Mutating a minibinder against a sigma-70 family RNA polymerase sigma factor

Target, a sigma factor from an Omnitrophica bacterium: MISQTDRIRSQLLLLRYRRGETEAFEELVHIWEKPLYYYIRRIVGSEEDAWDVSQNVWLQVVRKNKQLLDPEKLPGWLYQVSRNQALNHLRSKHGEEISIDRLDCLPEGTTESRFNFSMAEADTIHWGLDQLPLNQREVLTLHFLEEFSVKEIGEIIGVPDGTVKSRLFYAKKALREILQQEGLGHE

Starting binder, 66 residues: MEEEIARRFEGKNPREGREVFDELQRELRRAIREAGNDRERRRRLEELAKLVFNFFVVLMYRQILQ

The predicted pose of the binder on its target:
């Protein structure tokens, strides 16, 4: 995730970009491209689609960054743009009746032998996240890796704080059970 | 190499692990920029950055297993 120093630097880079310093945008992309790609990848489910959505996100940032009145909200705003582009992408592939609450209701099985003794734990965690409904998976990512507050998550995904809290509770419980069934967890 | 990075995260609580992650990611980002057009060095550095990120993921998500 992005450090506090990089958050402050990002605010300055945005202001410099708005003043016409185009190289400031390149540095902004370098700071945020990997965290945003990771988040998008958890939503759209394939690397090719995640790259396509990521490119569209940066186009939207160029077009709409001046709508962000408070530069301190830049991190949450970038995740909101990323989420919106990822969901738009899913709607384009599945028609108009897709909602976030119904996406991934049928988990797609992976055809993998799940054990790899060197990096197996990270792969198992990512596999476990992919088994959750999208609305649970996204709040775990925002909470654990990006460390957004409950309020910030609510603003990103467009739900009340209470809904974020309950989703986090059930998402943590569900992921714990999955990971323990796969042999993660201490004895 | 993987063992060395794993050792940097070993025994860390989430706060300490974040500090390790932030330091390593900053160093790797700088090194990738300095590699310029050296495609093979950039590829190796990007693989290291992915490895660092994966260990961070493990450390942060282990919190739910307690």
């Amino acid at each position: 995730m992005i450090s506090q120093t990089d958050r402050i630097r990002s605010q300055l880079l945005l202001l410099r970009y708005r003043r016409g310093e185009t190289e400031a945008f390149e540095e902004l992309v370098h700071i945020w491209e990997k965290p945003l790609y990771y988040y998008i990848r958890r939503i759209v489910g394939s690397e090719e689609d995640a790259w396509d959505v990521s490119q569209n996100v940066w186009l939207q940032v160029v077009r709409k960054n001046k709508q962000l009145l408070d530069p301190e909200k830049l991190p949450g705003w970038l995740y909101q743009v990323s989420r919106n582009q990822a969901l738009n992408h899913l709607r384009s592939k599945h028609g108009e009746e897709i909602s976030i609450d119904r996406l991934d209701c049928l988990p797609e099985g992976t055809t993998e032998s799940r054990f790899n003794f060197s990096m197996a734990e990270a792969d198992t965690i990512h596999w476990g996240l992919d088994q959750l409904p999208l609305n649970q998976r996204e709040v775990l990512t925002l909470h654990f890796l990006e460390e957004f507050s409950v309020k910030e998550i609510g603003e990103i995904i467009g739900v009340p704080d209470g809904t974020v809290k309950s989703r986090l509770f059930y998402a943590k419980k569900a992921l714990r059970e999955i990971l323990q069934q796969e042999g993660l967890g201490h004895e | 190499m993987e063992e060395e990075i794993a050792r940097r995260f070993e025994g860390k609580n989430p706060r300490e692990g974040r500090e390790v992650f932030d330091e390593l990611q900053r160093e790797l980002r700088r090194a990738i920029r300095e590699a310029g057009n050296d495609r093979e060095r950039r590829r190796r550095l990007e693989e290291l950055a992915k490895l660092v990120f994966n260990f961070f993921v493990v450390l942060m998500y282990r919190q739910i297993l307690q």

The site is mostly helical, with a hydrophobic patch formed by target I125, L129, L140, F144, L145 and L175. The binder lays its third helix across this patch, while its second helix makes salt bridges to target D6, E27 and E147. Nothing here is measured in a lab: every structure and every effect is computed.

All mutations are in the binder. Each mutant is made from and compared with the parent, meaning the best design so far.

1. What does Y61->W do in the third helix? Prediction: binding is reduced. Y61 sits in the hydrophobic patch and hydrogen bonds to the backbone of target L140 and T141. Tryptophan keeps most of the packing and bonds to target Y38, but gives up both backbone bonds and the contact with target L145. The pocket probably suits the smaller, hydroxyl-tipped ring better.

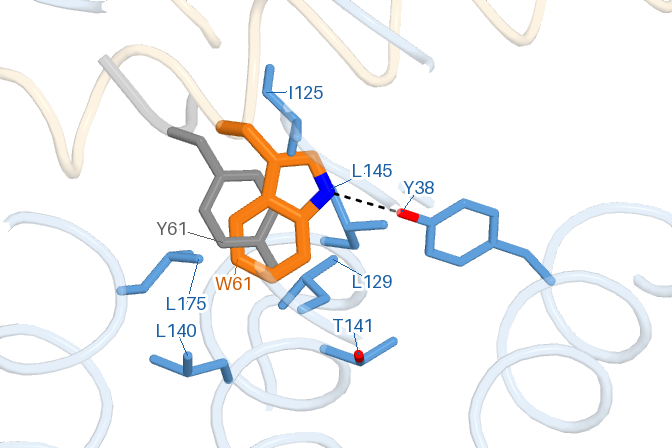
Y61->W, with the old side chain gray, the new one orange, and target residues including Y38, L140 and T141 blue. The close-ups each come from a single predicted structure, whose polar contacts are dashed; only those that persist from model to model count as bonds in the text.

2. How does L51->I/V58->I/M60->I fare, all on the same helix? Prediction: affinity rises, and this mutant becomes the parent. I51 still lies against target M119. I58 adds target F117 to its contacts with target E121, A122 and I125, and I60 covers target F144 as well as L145. Binder F9, F55 and L59 also meet target F117. Burying that aromatic loop residue plausibly helps, though the credit cannot be divided among the mutations.

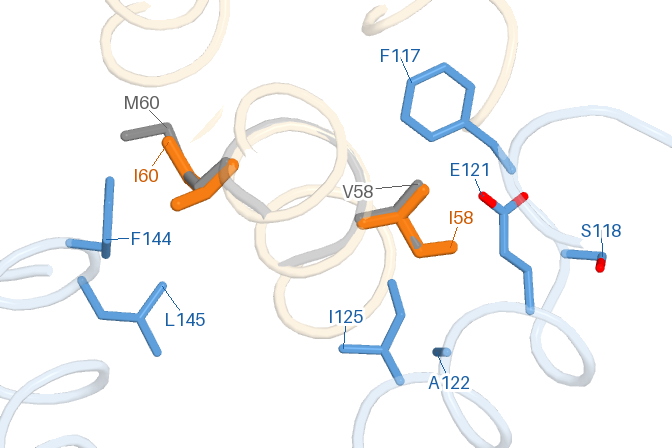
V58->I and M60->I with target F117, E121, I125, F144 and L145.

3. What follows from N54->L, a hydrophobic replacement of similar size? Prediction: affinity falls. N54 touches target M119 and A122, whereas leucine reaches only the methionine. Binder R18 also loses a hydrogen bond to the backbone of target L145. The branched hydrocarbon seems to fit here less well than the flat, polar amide.

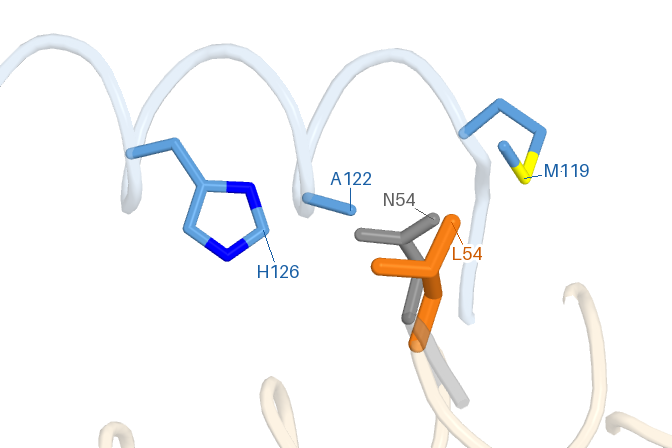
N54->L beside target M119, A122 and H126.

4. What is the effect of E2->M/R18->E/E46->K, one mutation per helix? Prediction: the mutant binds worse. Position 2 only grazes the target, and position 46 has no lasting contact in either form. R18, however, makes a salt bridge with target E147 and hydrogen bonds to the backbone of target F144 and L145. Glutamate loses these and brings two negative charges together, making it the likeliest cause.

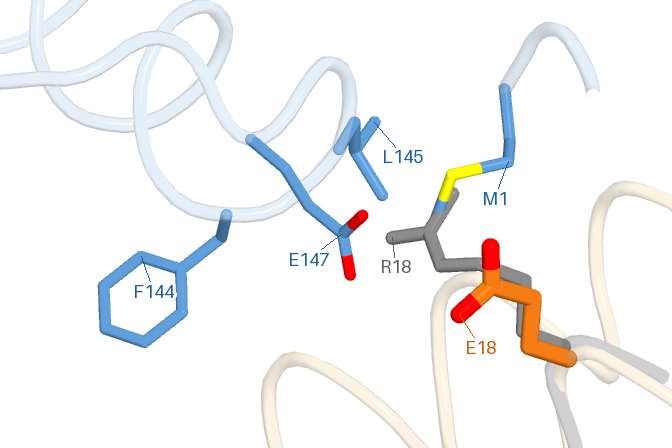
R18->E with target M1, F144, L145 and E147.

5. How does A6->K/G17->A/I32->L, in the first two helices, compare? Prediction: binding is improved, and all three mutations carry forward. K6 rests on target F117, as alanine does in the parent, while positions 17 and 32 make no steady target contact. Binder F55 gains target M119, although binder R29 now lies near the like charge of target R9. The contacts give no clear explanation; replacing glycine with alanine may steady the second helix.

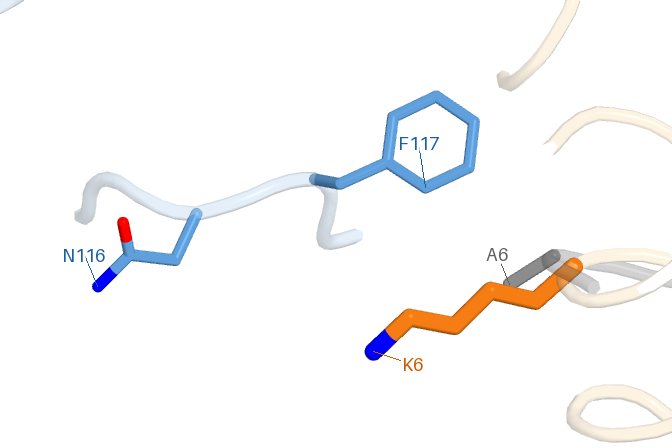
A6->K beside target N116 and F117.

6. What happens with D22->N/L59->S/Y61->F? Prediction: affinity falls. N22 settles against target S3, but the small, polar S59 lets go of target F117. F61 keeps the tyrosine's hydrophobic contacts yet has no hydroxyl to bond to the backbone of target L140. Either loss could account for the result.

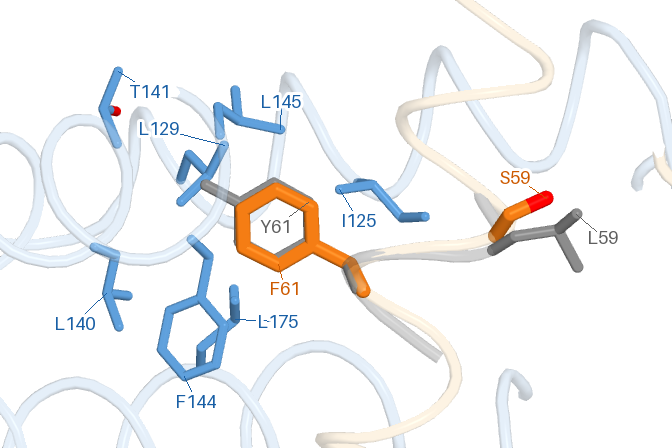
Y61->F and L59->S with target I125, L129, L140, F144 and L175.

7. Which way does K50->R/F53->L/I64->E move binding? Prediction: it is greatly reduced. Position 50 has no stable partner before or after, and L53 keeps the phenylalanine's contacts with target M1 and Y38. Near the end of the third helix, I64 nestles among target F144, K172 and R176. Glutamate packs only against target F144, and the backbone hydrogen bond shifts from target R176 to K172. Despite their positive charges, these two may serve mainly as hydrocarbon surfaces for isoleucine.

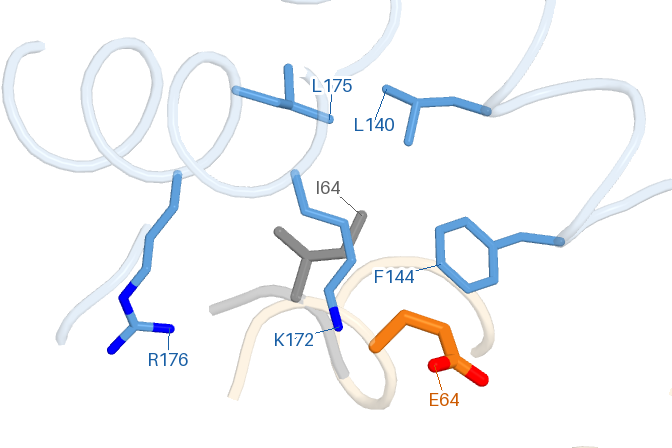
I64->E among target F144, K172, L175 and R176.

8. What does R18->M/I51->F/I58->Y do? Prediction: affinity falls sharply. M18 still touches target E147, but without arginine's salt bridge or hydrogen bonds. F51 only brushes target M119, and Y58 loses target F117 and A122. Both rings make less contact than the isoleucines they replace, suggesting a poor fit, though any of the three mutations could dominate.

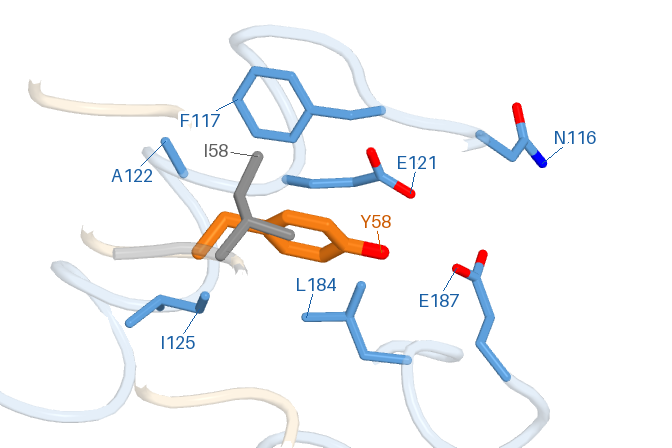
I58->Y with target F117, E121, A122 and I125.

9. How does I51->L/L59->F/I64->E turn out? Prediction: the mutant binds far worse. L51 restores the starting residue and stays on target M119. F59 loses the leucine's contact with target F117, and binder K6, F9 and E10 part from that ring too. E64 again gives up packing against target K172 and R176. Two large drops now share this glutamate, which casts suspicion on it without isolating it.

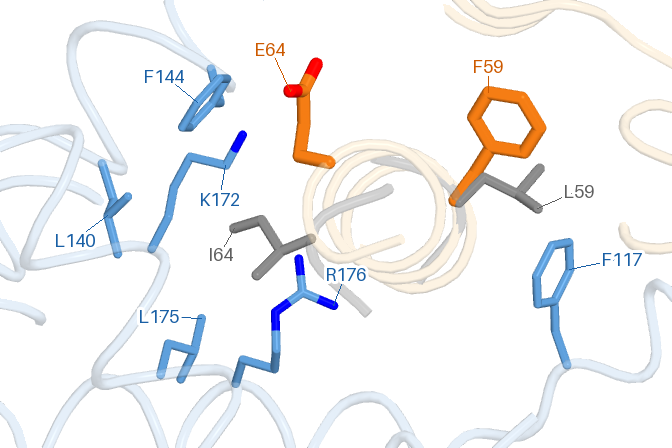
I64->E and L59->F with target F117, F144, K172 and R176.

10. What comes of V57->A, midway along the third helix? Prediction: affinity drops steeply. V57 lies against target L145, and alanine removes two methyl groups from that spot. The mutant cannot be placed reliably on the target, so its contacts are unknown. A gap in the central packing is a reasonable guess.

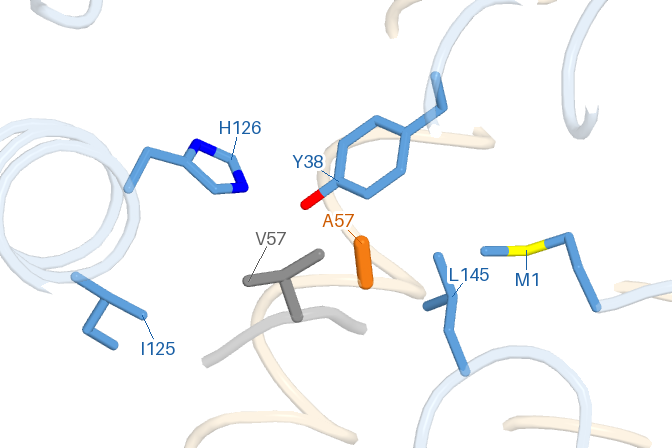
V57->A with target Y38, I125, H126 and L145.

11. What about R18->H/V57->F/I58->M? Prediction: binding is strongly reduced. F57 reaches target A122, I125, H126 and L129 as well as L145. Meanwhile H18 loses arginine's polar bonds, M58 loses target F117 and I125, and binder K6, F9 and E10 leave target F117. The ring at 57 may crowd its neighbours; at any rate, its extra contacts do not rescue this combination.

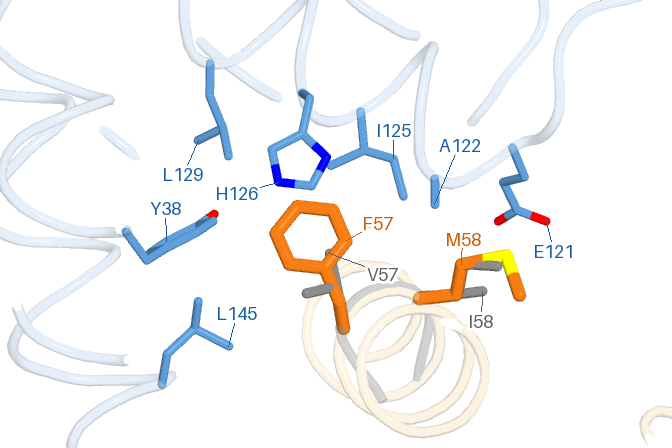
V57->F and I58->M with target A122, I125, H126, L129 and L145.

12. Does the charge reversal E2->R change anything? Prediction: affinity falls. This residue sits at the edge of the interface, grazing target M119 as glutamate and target F115 and N116 as arginine. Binder K6, F9 and E10 all lose target F117, so the effect may be indirect, through a shift between the first helix and the target loop.

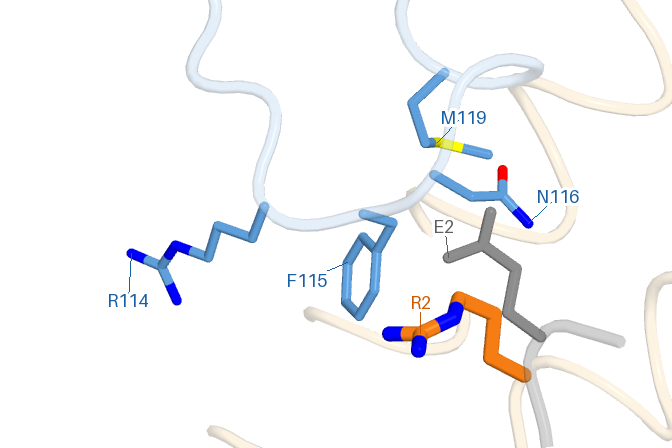
E2->R near target R114, F115, N116 and M119.

13. How does F55->V affect the design? Prediction: it binds much worse. F55 spans target F117 and M119, while valine holds neither, and binder F9 and E10 also lose target F117. Both side chains are hydrophobic, so the ring's reach and broad face appear to be what matters.

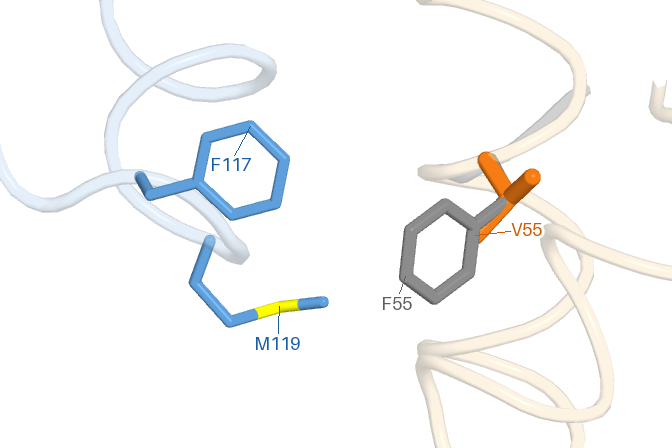
F55->V beside target F117 and M119.

14. What results from E2->D/F53->W/Q63->A? Prediction: binding is reduced. D2 loses a faint contact with target M119. W53 keeps target Y38 but exchanges target M1 for P35, and A63 no longer reaches target F144. Binder K6, F9 and E10 again separate from target F117. The cost may be spread over several of these changes.

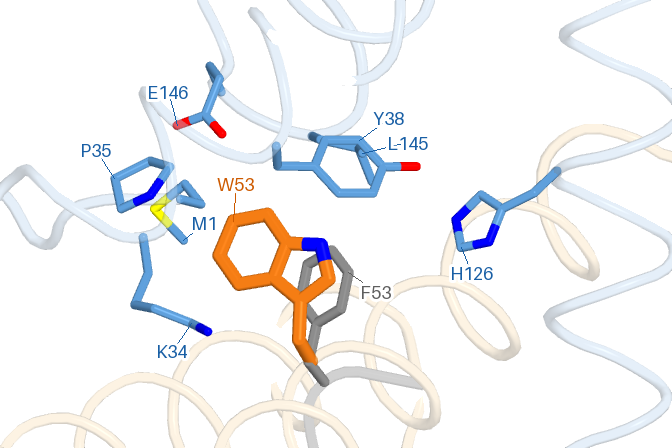
F53->W with target M1, K34, P35 and Y38.

15. What does F9->W do in the first helix? Prediction: affinity falls a long way. F9 packs against target F117, but tryptophan finds no steady contact with the target, and binder K6 and E10 lose that ring as well. The larger indole probably cannot fit the cluster around it.

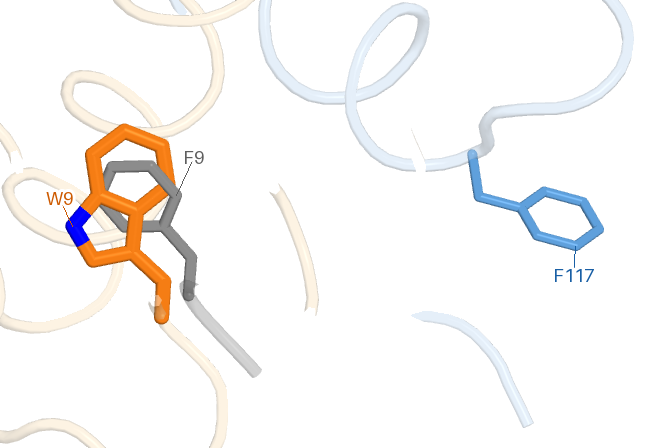
F9->W beside target F117.

16. How does E10->M fare, in the loop after the first helix? Prediction: the mutant binds better and becomes the parent. Both side chains touch target F117, and no other contact changes. Methionine likely gives the aromatic ring a more suitable neighbour, flexible and nonpolar, with no charge to draw out of water.

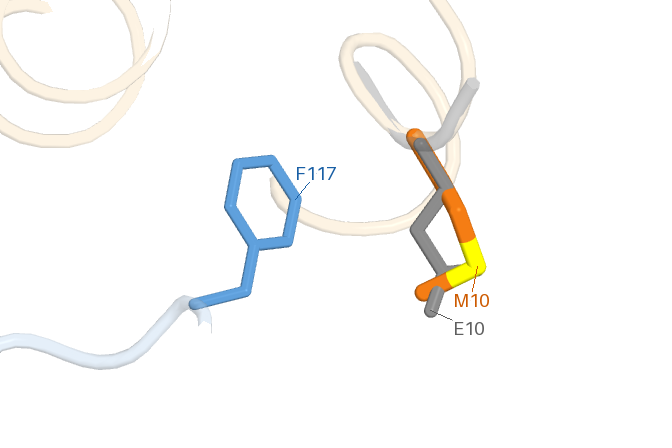
E10->M beside target F117.

17. What is the effect of R18->A/Q63->N/L65->Q? Prediction: binding is greatly reduced. In the parent, R18 bonds to target E147 and the nearby backbone, Q63 touches target F144, and L65 rests against target R176, L184 and G185. No dependable bound arrangement emerges for the mutant. Removing a charge, shortening an amide and making a hydrophobic contact polar could each contribute.

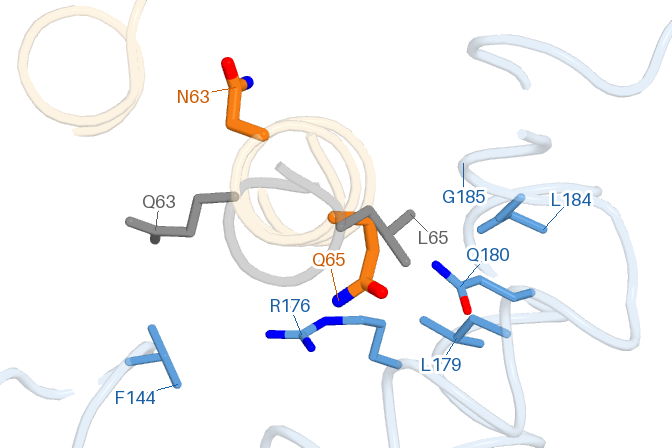
L65->Q and Q63->N, laid onto the parent's pose, with target F144, R176, L184 and G185.

The best design is mutant 16, which carries A6->K/E10->M/G17->A/I32->L/L51->I/V58->I/M60->I and is predicted to bind far better than the start.

Its sequence: MEEEIKRRFMGKNPREAREVFDELQRELRRALREAGNDRERRRRLEELAKIVFNFFVILIYRQILQ

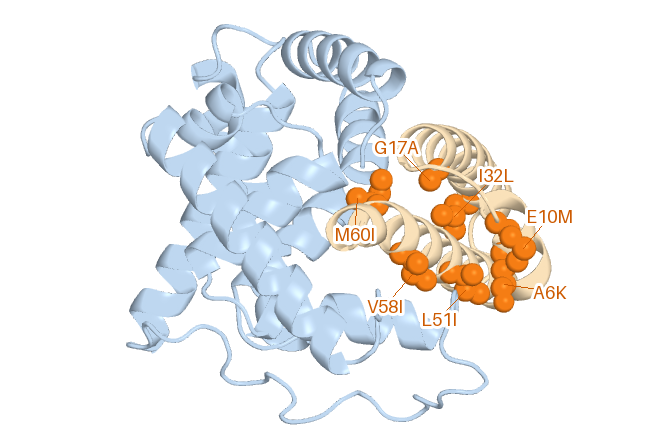
The final complex, with the target pale blue, the binder pale orange and side chains that differ from the start as orange spheres.

The predictions favor a third helix with closely fitted hydrophobic side chains. Binder position 61 suits tyrosine, which fills the hydrophobic patch and bonds to the backbone of target L140. Valine at 57 and asparagine at 54 are preferred to alanine and leucine, respectively. Isoleucines at 51, 58, 60 and 64 and leucine at 65 extend the packing, though their support comes from combined mutations.

They also favor enclosing target F117, with phenylalanines at binder 9 and 55 and methionine at 10, joined by binder K6, I58 and L59. On the second helix, arginine at 18 complements target E147 and the adjacent backbone. Every mutant lacking it is predicted to bind worse, although each has other mutations too.

The changes to avoid, by these predictions, are shrinking binder 55 or 57, putting tryptophan at 9 or 61 or arginine at 2, and probably placing glutamate at 18 or 64. Added bulk or hydrophobicity is no general remedy: each side chain needs to fit its spot while leaving the cluster around target F117 intact.